Side-chain substitutions in an antibody Fv modelled against an archaeal protein

The target was an archaeal protein annotated as containing a tetrapyrrole biosynthesis glutamyl-tRNA reductase dimerisation domain. The sequence used, possibly a single domain of it, was: MVHNRNKLIDLFIGNISNSIVHKILEKAIDNEEIVSRYEKELLNSWEIAKKYREKINPKTKLPEKDIEYVKDKIIKKVRKELVLRISKGYENIDLNLIEKLVDESLEKMEII

The starting antibody Fv was: VH: EVQLVQSGAEVKKPGSSVKVSCKASGGSFSSSAFSWVRQAPGQGLEWMGGIDPIFGTANYAQKFQGRVTITADESTSTAYMELSSLRSEDTAVYYCARTHPLLASPLMGIGSWGQGTLVTVSS VL: NFMLTQPHSVSESPGKTVTISCTRSSGNIGNSAVYWYQQRPGSAPTTVIYRRDERPSGVPDRFSGSIDSSSNSASLTISGLKTEDEADYYCQSSDRSLYALVFGGGTKLTVL

Co-folded model of the target and the binder:
Amino acid sequence: MVHNRNKLIDLFIGNISNSIVHKILEKAIDNEEIVSRYEKELLNSWEIAKKYREKINPKTKLPEKDIEYVKDKIIKKVRKELVLRISKGYENIDLNLIEKLVDESLEKMEII
Amino acid sequence: EVQLVQSGAEVKKPGSSVKVSCKASGGSFSSSAFSWVRQAPGQGLEWMGGIDPIFGTANYAQKFQGRVTITADESTSTAYMELSSLRSEDTAVYYCARTHPLLASPLMGIGSWGQGTLVTVSS
Amino acid sequence: NFMLTQPHSVSESPGKTVTISCTRSSGNIGNSAVYWYQQRPGSAPTTVIYRRDERPSGVPDRFSGSIDSSSNSASLTISGLKTEDEADYYCQSSDRSLYALVFGGGTKLTVL
């Protein structure tokens, strides 16, 4: 039971991070076919994260230590992925959106 | 098929506000974005803004920035548009619209249109 | 930012073919999706073309969309015109730098 909860939290983190990465990427791209692909990836990861959230207790607002862990891990994961894309020549990626989107996502998922 | 049902017609005085509702049915609320488009009598379509139902991020056309607020309530499957500081030029039919399913950006094209809400602003 | 320009009106006889143009003032229309909406008098708009040339379910195959990059324009072509096709038609694209939808001014189609 406890073992399952930690794994569920990490799976949630991975999928939320993927959703946020793709939201930031779609804002940077001026090509609707690419944006459409990013939208589909974003939505799929969001739905998967939602399913994992529904299996994590408590169902409303996590304990403060879990909130801090989840937020820190998502921010680091998203930043790492976006910095990699910048190093490969992607332009117009706005890293200033990371904390805002993380906070909005965690509020929607009732983490905070 | 997604259906969008809007609140009824309203008559407002200049300087007041209006809040139009749009209830969605027949699809996942979070899988498509909402947009609001208005049409003044005898005029064309004008985009006002839209909202990403996943992140709750609203974006507004420059013309309406500061006067329009767009929100969504997943628990009731309803989107809202509030326009403040009404003027006679705001007399129009206000449409809610949704993007094609599985497209969460309000910048994707519109798949479904509401029936429209007439807002009349007169003294 | 850009504008989409449509002719104010077009007319044609039943059974004939009409083409409604939608010209983009700046930037490259070829990277954009262009959507077409039909609005009959007293009714809400309906979508007749997705993206460039895709038809929603229920839209007759006599409706078609195309892009011409050399003139920086999109076109809606309606063949086998019927009196029920009499409506206003709007093109729409997106301005990703302003994060906004842009509509053309609309074209009144009269079927004589």
């Amino acid at each position: 039971m406890v073992h399952n909860r930690n794994k569920l939290i990490d799976l949630f983190i991975g999928n939320i991070s993927n959703s946020i990465v793709h939201k930031i990427l779609e804002k940077a791209i001026d090509n609707e076919e690419i944006v459409s692909r990013y939208e589909k990836e974003l939505l799929n990861s969001w739905e998967i994260a939602k399913k994992y959230r529904e299996k994590i207790n408590p169902k409303t607002k996590l304990p403060e230590k879990d909130i801090e862990y989840v937020k820190d891990k998502i921010i680091k994961k998203v930043r790492k992925e976006l910095v990699l894309r910048i190093s490969k020549g992607y332009e117009n990626i706005d890293l200033n959106l990371i904390e805002k989107l993380v906070d909005e996502s965690l509020e929607k998922m009732e983490i905070i | 098929e997604v259906q969008l049902v809007q609140s009824g017609a309203e008559v407002k005085k200049p300087g007041s506000s209006v809040k139009v509702s749009c209830k969605a049915s027949g699809g996942s609320f979070s899988s498509s974005a909402f947009s609001w488009v208005r049409q003044a009598p005898g005029q064309g379509l004008e985009w006002m803004g839209g909202i990403d139902p996943i992140f709750g991020t609203a974006n507004y056309a420059q013309k309406f920035q500061g006067r329009v607020t767009i929100t969504a309530d997943e628990s009731t499957s309803t989107a809202y548009m509030e326009l403040s500081s009404l003027r006679s030029e705001d007399t129009a039919v206000y449409y809610c619209a949704r993007t094609h399913p599985l497209l969460a950006s309000p910048l994707m094209g519109i798949g479904s249109w509401g029936q429209g809400t007439l807002v009349t602003v007169s003294s | 930012n850009f504008m989409l320009t449509q002719p104010h009106s077009v007319s044609e006889s039943p059974g004939k073919t009409v083409t409604i143009s939608c010209t983009r003032s700046s930037g490259n229309i070829g990277n954009s999706a262009v959507y077409w909406y039909q609005q009959r008098p007293g009714s809400a708009p309906t979508t007749v073309i997705y993206r460039r040339d895709e038809r929603p379910s229920g839209v007759p195959d006599r409706f078609s969309g195309s892009i011409d990059s050399s003139s920086n324009s999109a076109s809606l072509t309606i063949s086998g015109l019927k009196t029920e096709d009499e409506a206003d038609y709007y093109c729409q694209s997106s301005d990703r730098s302003l994060y906004a939808l842009v509509f053309g001014g609309g074209t009144k189609l009269t079927v004589l």

Antibody residues carry the prefix H: or L: for the heavy or light chain, and target residues carry none. Numbering is sequential along each chain and follows no antibody scheme. All structures and effects came from a structure prediction model, and real binding may differ.

The site was largely helical. H:I54 and H:F55 of CDR-H2 lay on a hydrophobic patch that included L42, L43, W46 and L101, bordered by a salt bridge from H:D52 to K23. CDR-H3 met E39 through backbone hydrogen bonds, and the light chain faced E32, V35 and S36. Each mutant was made from, and compared with, the best design so far, termed the baseline.

The substitution H:S105->D replaced a CDR-H3 serine whose backbone hydrogen-bonded to E39. Predicted affinity was essentially unchanged, and the starting design remained the baseline. The aspartate kept the backbone bond and rested against E26, but brought its negative charge close to both E26 and E39. The added contact and the repulsion may have offset each other.

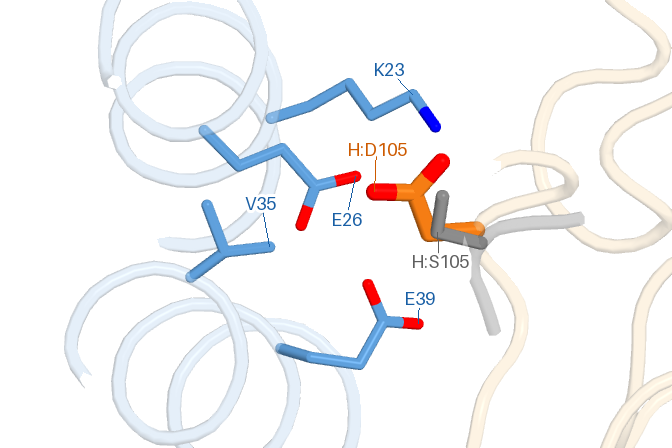
H:S105->D with the old side chain in gray, the new one in orange, and target residues K23, E26, V35 and E39 in blue. In every panel, a dashed line is a polar contact in that particular model; the text counts only contacts that most of the models share.

In H:P53->L/H:A104->V, both original residues made backbone hydrogen bonds, the CDR-H2 proline to K108 and the CDR-H3 alanine to E39. This mutant was predicted to bind far more tightly and became the baseline. Both bonds persisted and H:M108 lost its contact with E32, so the contacts did not explain the gain. Releasing the proline's backbone constraint or adding a branched valine may have settled the loops more favorably, but neither substitution was tested alone.

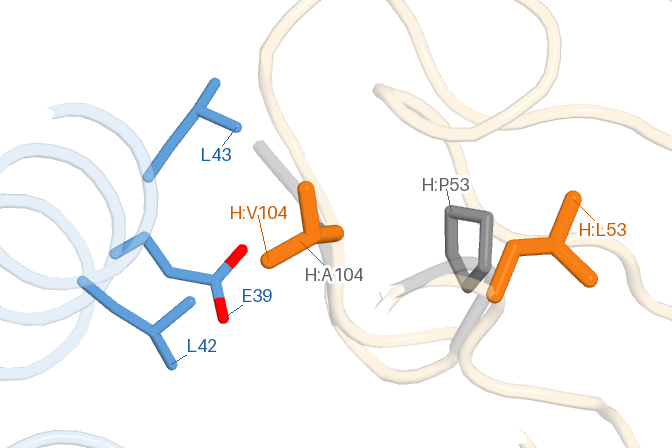
H:P53->L/H:A104->V with target residues E39, L42 and L43.

The CDR-L1 alanine altered in L:A33->F had rested against E32. The resulting Fv was expected to be a stronger binder and was carried forward. The phenylalanine lay across E32, E33 and S36 and made a backbone hydrogen bond to E32. Elsewhere, L:R52 gained a salt bridge with E33, H:V104 reached L42 and H:S31 reached L43, while L:R51 lost its hydrogen bond to S36. Glutamates have nonpolar stems, and the ring probably covered surface that a methyl group could not.

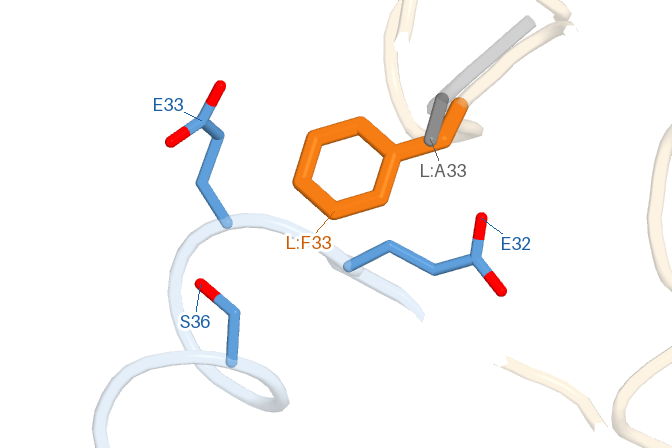
L:A33->F beside target residues E32, E33 and S36.

H:V104->L/L:R52->Y changed the valine that touched L42 and bonded to E39 through its backbone, together with the CDR-L2 arginine paired with E33. Predicted affinity was much lower, and the pair was discarded. The leucine kept the backbone bond and contacted E39, L42 and L43, whereas the tyrosine found no lasting partner. New contacts formed around E32, but L:F33 left S36, and H:S31 and H:L102 left L43. Either the lost salt bridge or a shift caused by the longer leucine could have been responsible.

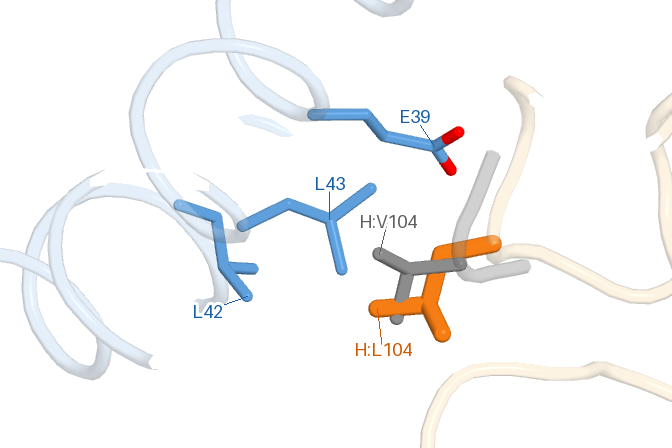
H:V104->L with target residues E39, L42 and L43.

L:R51->G removed the neighboring arginine, which sat near the similarly charged K40. The change was predicted to be tolerated, with no gain to displace the baseline. Glycine made no stable contact with the target. H:V104 and H:S105 engaged E39 further, while contacts with L43 and a hydrogen bond from L:R96 to the E26 backbone were lost. The arginine appeared dispensable, perhaps because relief of repulsion balanced those losses.

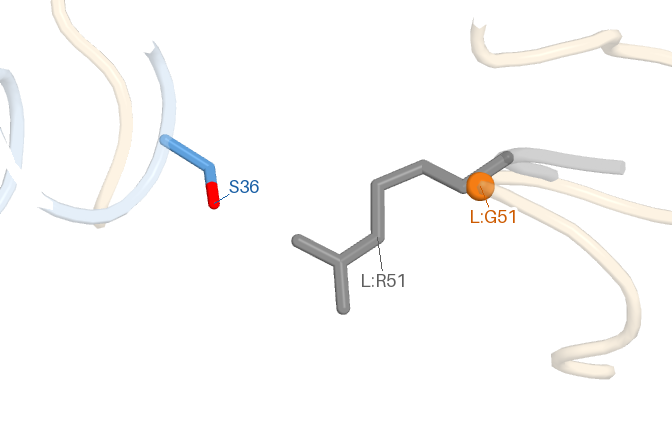
L:R51->G near target residue S36.

H:G56->S/L:N28->D involved a CDR-H2 glycine that only grazed K108 and a CDR-L1 asparagine with no consistent target contact. By the model, this mutant was about as likely to bind as the baseline, which was retained. The serine also just brushed K108, and the aspartate remained unengaged, suggesting that both positions were too peripheral for these modest changes to matter.

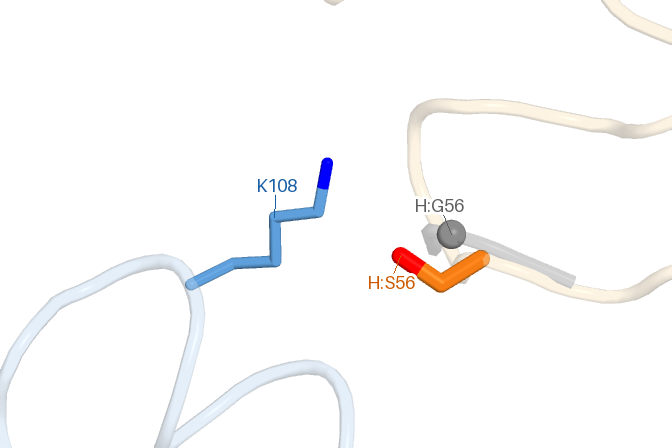
H:G56->S near target residue K108.

In CDR-H3, H:L103->D replaced a leucine that by then made only glancing contact with E39. The substitution was predicted to be advantageous and entered the baseline. The aspartate itself lay near the like charge of E39, which did not account for the result. Its neighbors, however, engaged that glutamate more fully: H:V104 and H:M108 packed against it and H:S105 added a hydrogen bond, although H:S31 and H:L102 lost touch with L43. The benefit may therefore have come indirectly, through the seating of the loop.

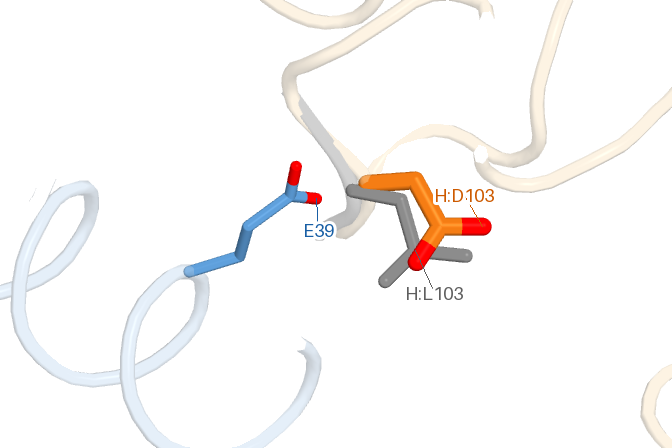
H:L103->D beside target residue E39.

H:I54->F exchanged the CDR-H2 isoleucine resting on W46 for an aromatic residue. The mutant was predicted to bind far more weakly and was set aside. The phenylalanine touched L43 as well as W46, so no lost contact explained the drop. One possibility is that the large, rigid ring fitted this part of the patch poorly, where the compact isoleucine sat without strain.

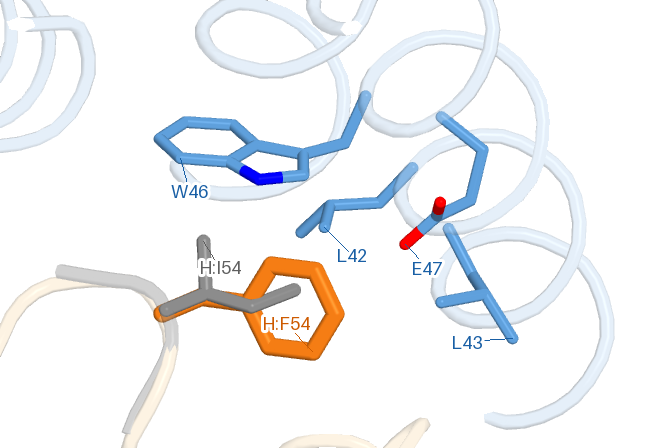
H:I54->F among target residues L42, L43, W46 and E47.

The CDR-L1 asparagine changed in L:N31->K was joined to E32 by a hydrogen bond between their backbones. Predicted affinity stayed about level, and the asparagine was kept. The lysine preserved that bond and added a salt bridge with D30. Ion pairs near solvent often barely repay the cost of shedding water and ordering a flexible side chain, which may have been the case here.

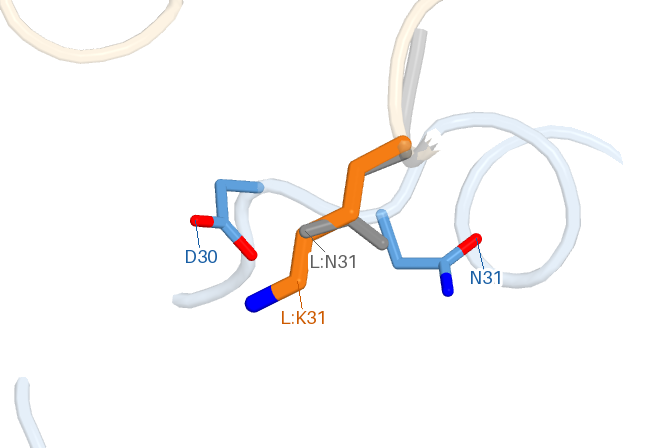
L:N31->K with target residues D30 and N31.

H:N59->L/L:F33->H altered a CDR-H2 asparagine at the fringe of K27 and the phenylalanine spanning E32, E33 and S36. This Fv was expected to be a weaker binder and was not taken further. The leucine had no persistent contact. The histidine kept the interactions with E32 and hydrogen-bonded to E33, but no longer packed against E33 or S36. The salt bridge from L:R52 to E33 and a hydrogen bond from H:S105 to E39 disappeared, while L:Y99 gained a bond to the K27 backbone. Poorer coverage by the smaller, polar ring was a plausible cause, though H:L59 could also have contributed.

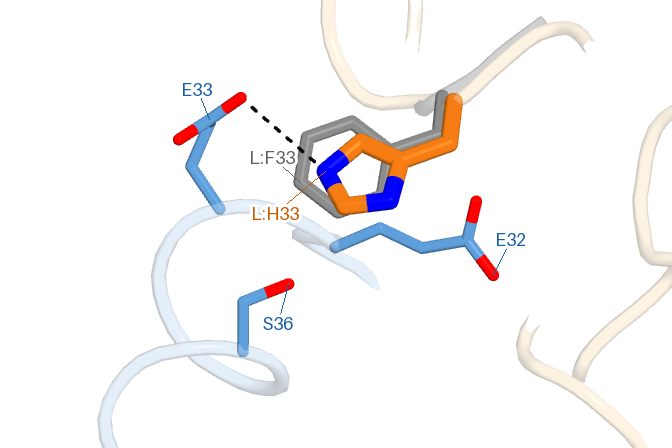
L:F33->H with target residues E32, E33 and S36.

H:F55->L replaced the CDR-H2 ring lying against K23, L42 and L101. The model rated the mutant less likely to bind, so the phenylalanine stayed. The leucine still touched K23, but traded L42 and L101 for I20, W46 and S105. In CDR-H3, H:V104 moved from L42 to L43, and H:S105 lost its backbone bond to E39. The broader ring was probably better able to bridge L42 and L101 and hold the heavy chain in position.

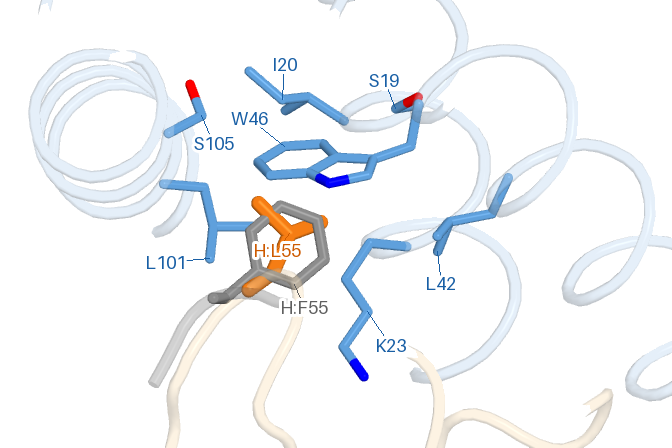
H:F55->L among target residues including I20, K23, L42, W46, L101 and S105.

H:L53->I swapped the leucine whose backbone bonded to K108 for its isomer. The exchange was predicted to be neutral and left the baseline as it was. Isoleucine made the same bond, while H:L102 and H:V104 came against L43, the valine leaving L42. With the interaction running through the main chain, the branching of the side chain seemed to matter little.

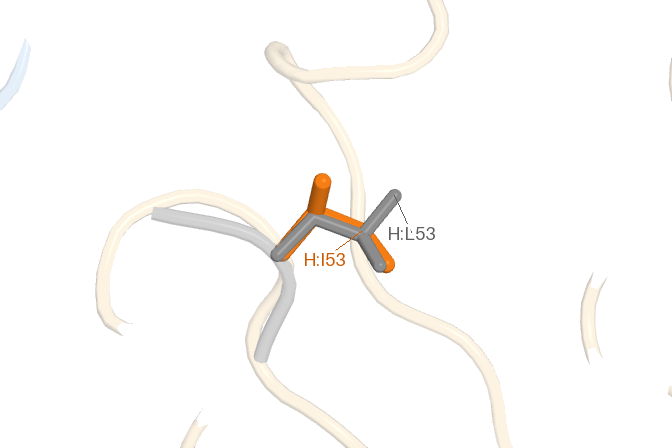
H:L53->I, with no target residue near enough to be drawn.

L:N31->R returned to the asparagine that shared a main-chain hydrogen bond with E32. The mutant was expected to bind about as well as the baseline and was not adopted. Arginine retained the bond, formed a salt bridge with D30 and lay against the target's N31. As with lysine, pairing with D30 appeared to bring little net benefit.

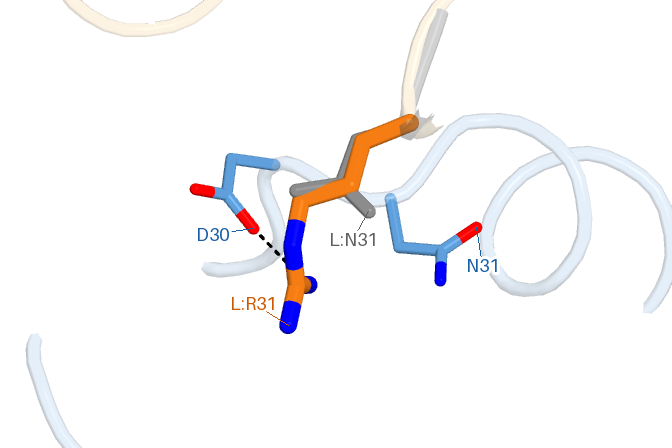
L:N31->R with target residues D30 and N31.

H:S30->W/H:I54->F combined changes to a CDR-H1 serine that scarcely reached K50 and to the isoleucine on W46. Together they were predicted to be severely damaging, and neither was kept. The tryptophan remained at the margin of K50, while the phenylalanine contacted L42, L43 and W46. Because H:I54->F alone had produced a large predicted loss, it was the likelier cause, and the tryptophan did not rescue it.

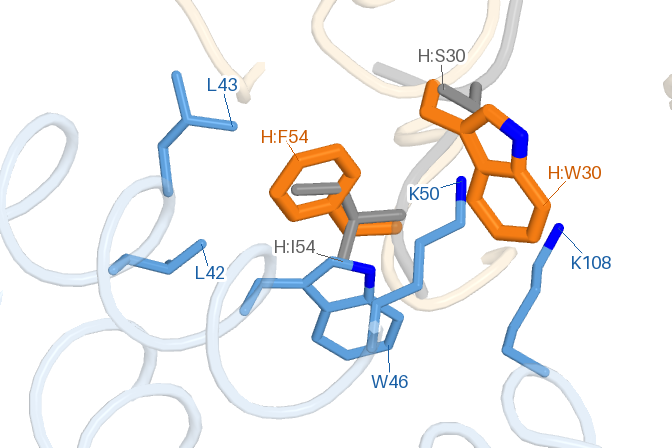
H:S30->W/H:I54->F with target residues L42, L43, W46, K50 and K108.

L:N31->Q added a methylene group to the asparagine whose backbone paired with that of E32. There was no appreciable change in predicted affinity, and the baseline stood. Glutamine simply maintained the bond. Taken with lysine and arginine, this suggested that the position contributed mainly through its backbone.

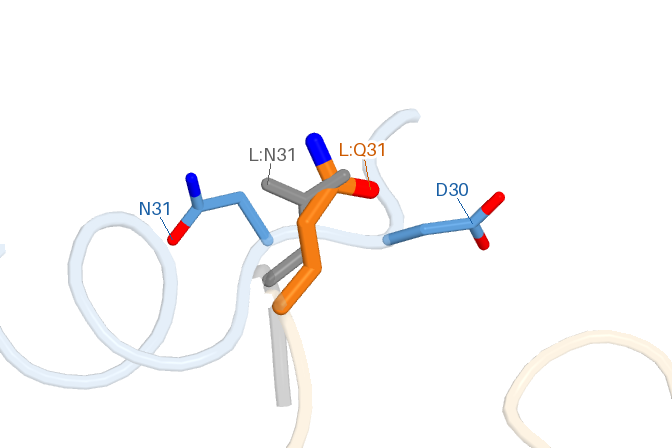
L:N31->Q with target residues D30 and N31.

H:G56->W/L:R96->K changed the glycine near K108 and an arginine in CDR-L3. That arginine hydrogen-bonded to the backbones of E26 and I29, lay against D30, E32 and V35, and formed a salt bridge with E32. The mutant was predicted to bind more weakly and was dropped. The tryptophan leaned on K108. The lysine kept the hydrogen bonds, but packed against K27 and I29 instead and made no salt bridge. A hydrogen bond from H:S105 and packing by H:M108, both at E39, were also lost. Lysine probably could not match the reach of the broad guanidinium group, although an effect of the bulky tryptophan could not be excluded.

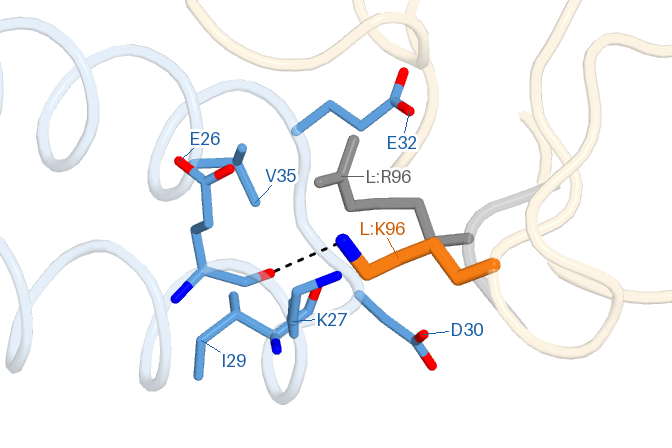
L:R96->K among target residues E26, K27, I29, D30, E32 and V35.

H:T57->E replaced a CDR-H2 threonine that hydrogen-bonded to E104. By the model, binding was about equally likely, and the threonine was retained. The glutamate gave up E104 for salt bridges with K27 and K100, apparently exchanging one polar arrangement for another of similar worth.

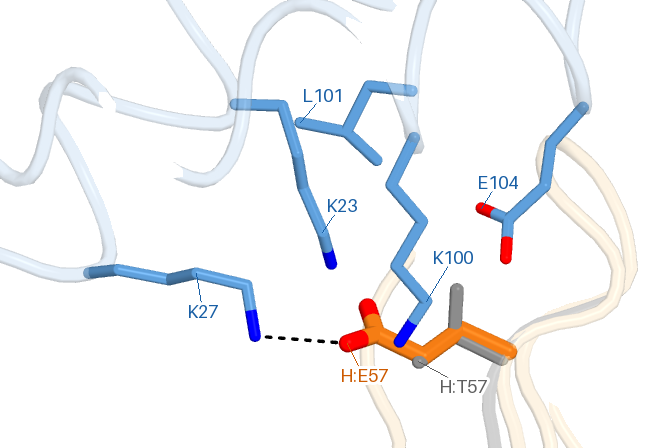
H:T57->E with target residues K23, K27, K100, L101 and E104.

The best design overall carried H:P53->L/H:L103->D/H:A104->V/L:A33->F. It was predicted to bind far more tightly than the starting Fv, and its interface was modelled with confidence. Its sequence was: VH: EVQLVQSGAEVKKPGSSVKVSCKASGGSFSSSAFSWVRQAPGQGLEWMGGIDLIFGTANYAQKFQGRVTITADESTSTAYMELSSLRSEDTAVYYCARTHPLDVSPLMGIGSWGQGTLVTVSS VL: NFMLTQPHSVSESPGKTVTISCTRSSGNIGNSFVYWYQQRPGSAPTTVIYRRDERPSGVPDRFSGSIDSSSNSASLTISGLKTEDEADYYCQSSDRSLYALVFGGGTKLTVL

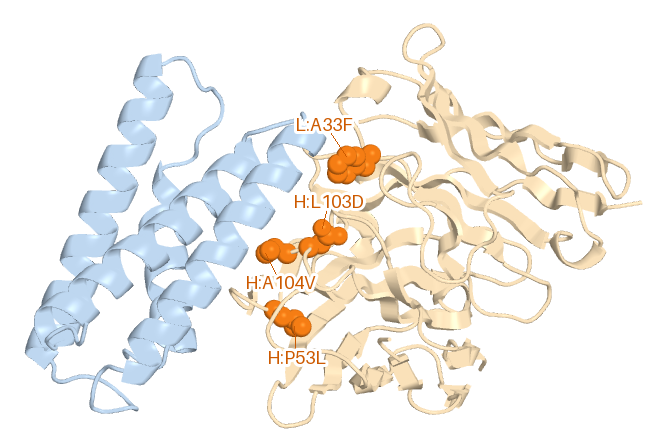
The final complex, with the target in pale blue, the Fv in pale orange, and side chains that differ from the start as orange spheres.

On the target's hydrophobic patch, the predictions favored a close match of shape, with the compact H:I54 against W46 and the aromatic H:F55 across K23, L42 and L101. Polar contacts bordered this core, including H:D52 with K23, and both framework H:E74 and the H:L53 backbone with K108. At E39, they favored backbone hydrogen bonds from H:V104 and H:S105, with aspartate preferred over leucine at H:103 despite its charge. The aliphatic H:L53 and H:V104 were supported only as a pair, and isoleucine served about equally at H:53.

On the acidic stretch from D30 to E33, the favored arrangement had a nonpolar ring at L:33 and arginines at L:52 and L:96, although the evidence for each arginine came from a double mutant. The model argued against phenylalanine at H:54 and leucine at H:55 and, less certainly, against histidine at L:33, a larger residue at H:104 or replacement of either arginine. L:31, L:51, H:57 and H:105 tolerated the substitutions tried, but new salt bridges to D30, K27 or K100 did not raise predicted affinity.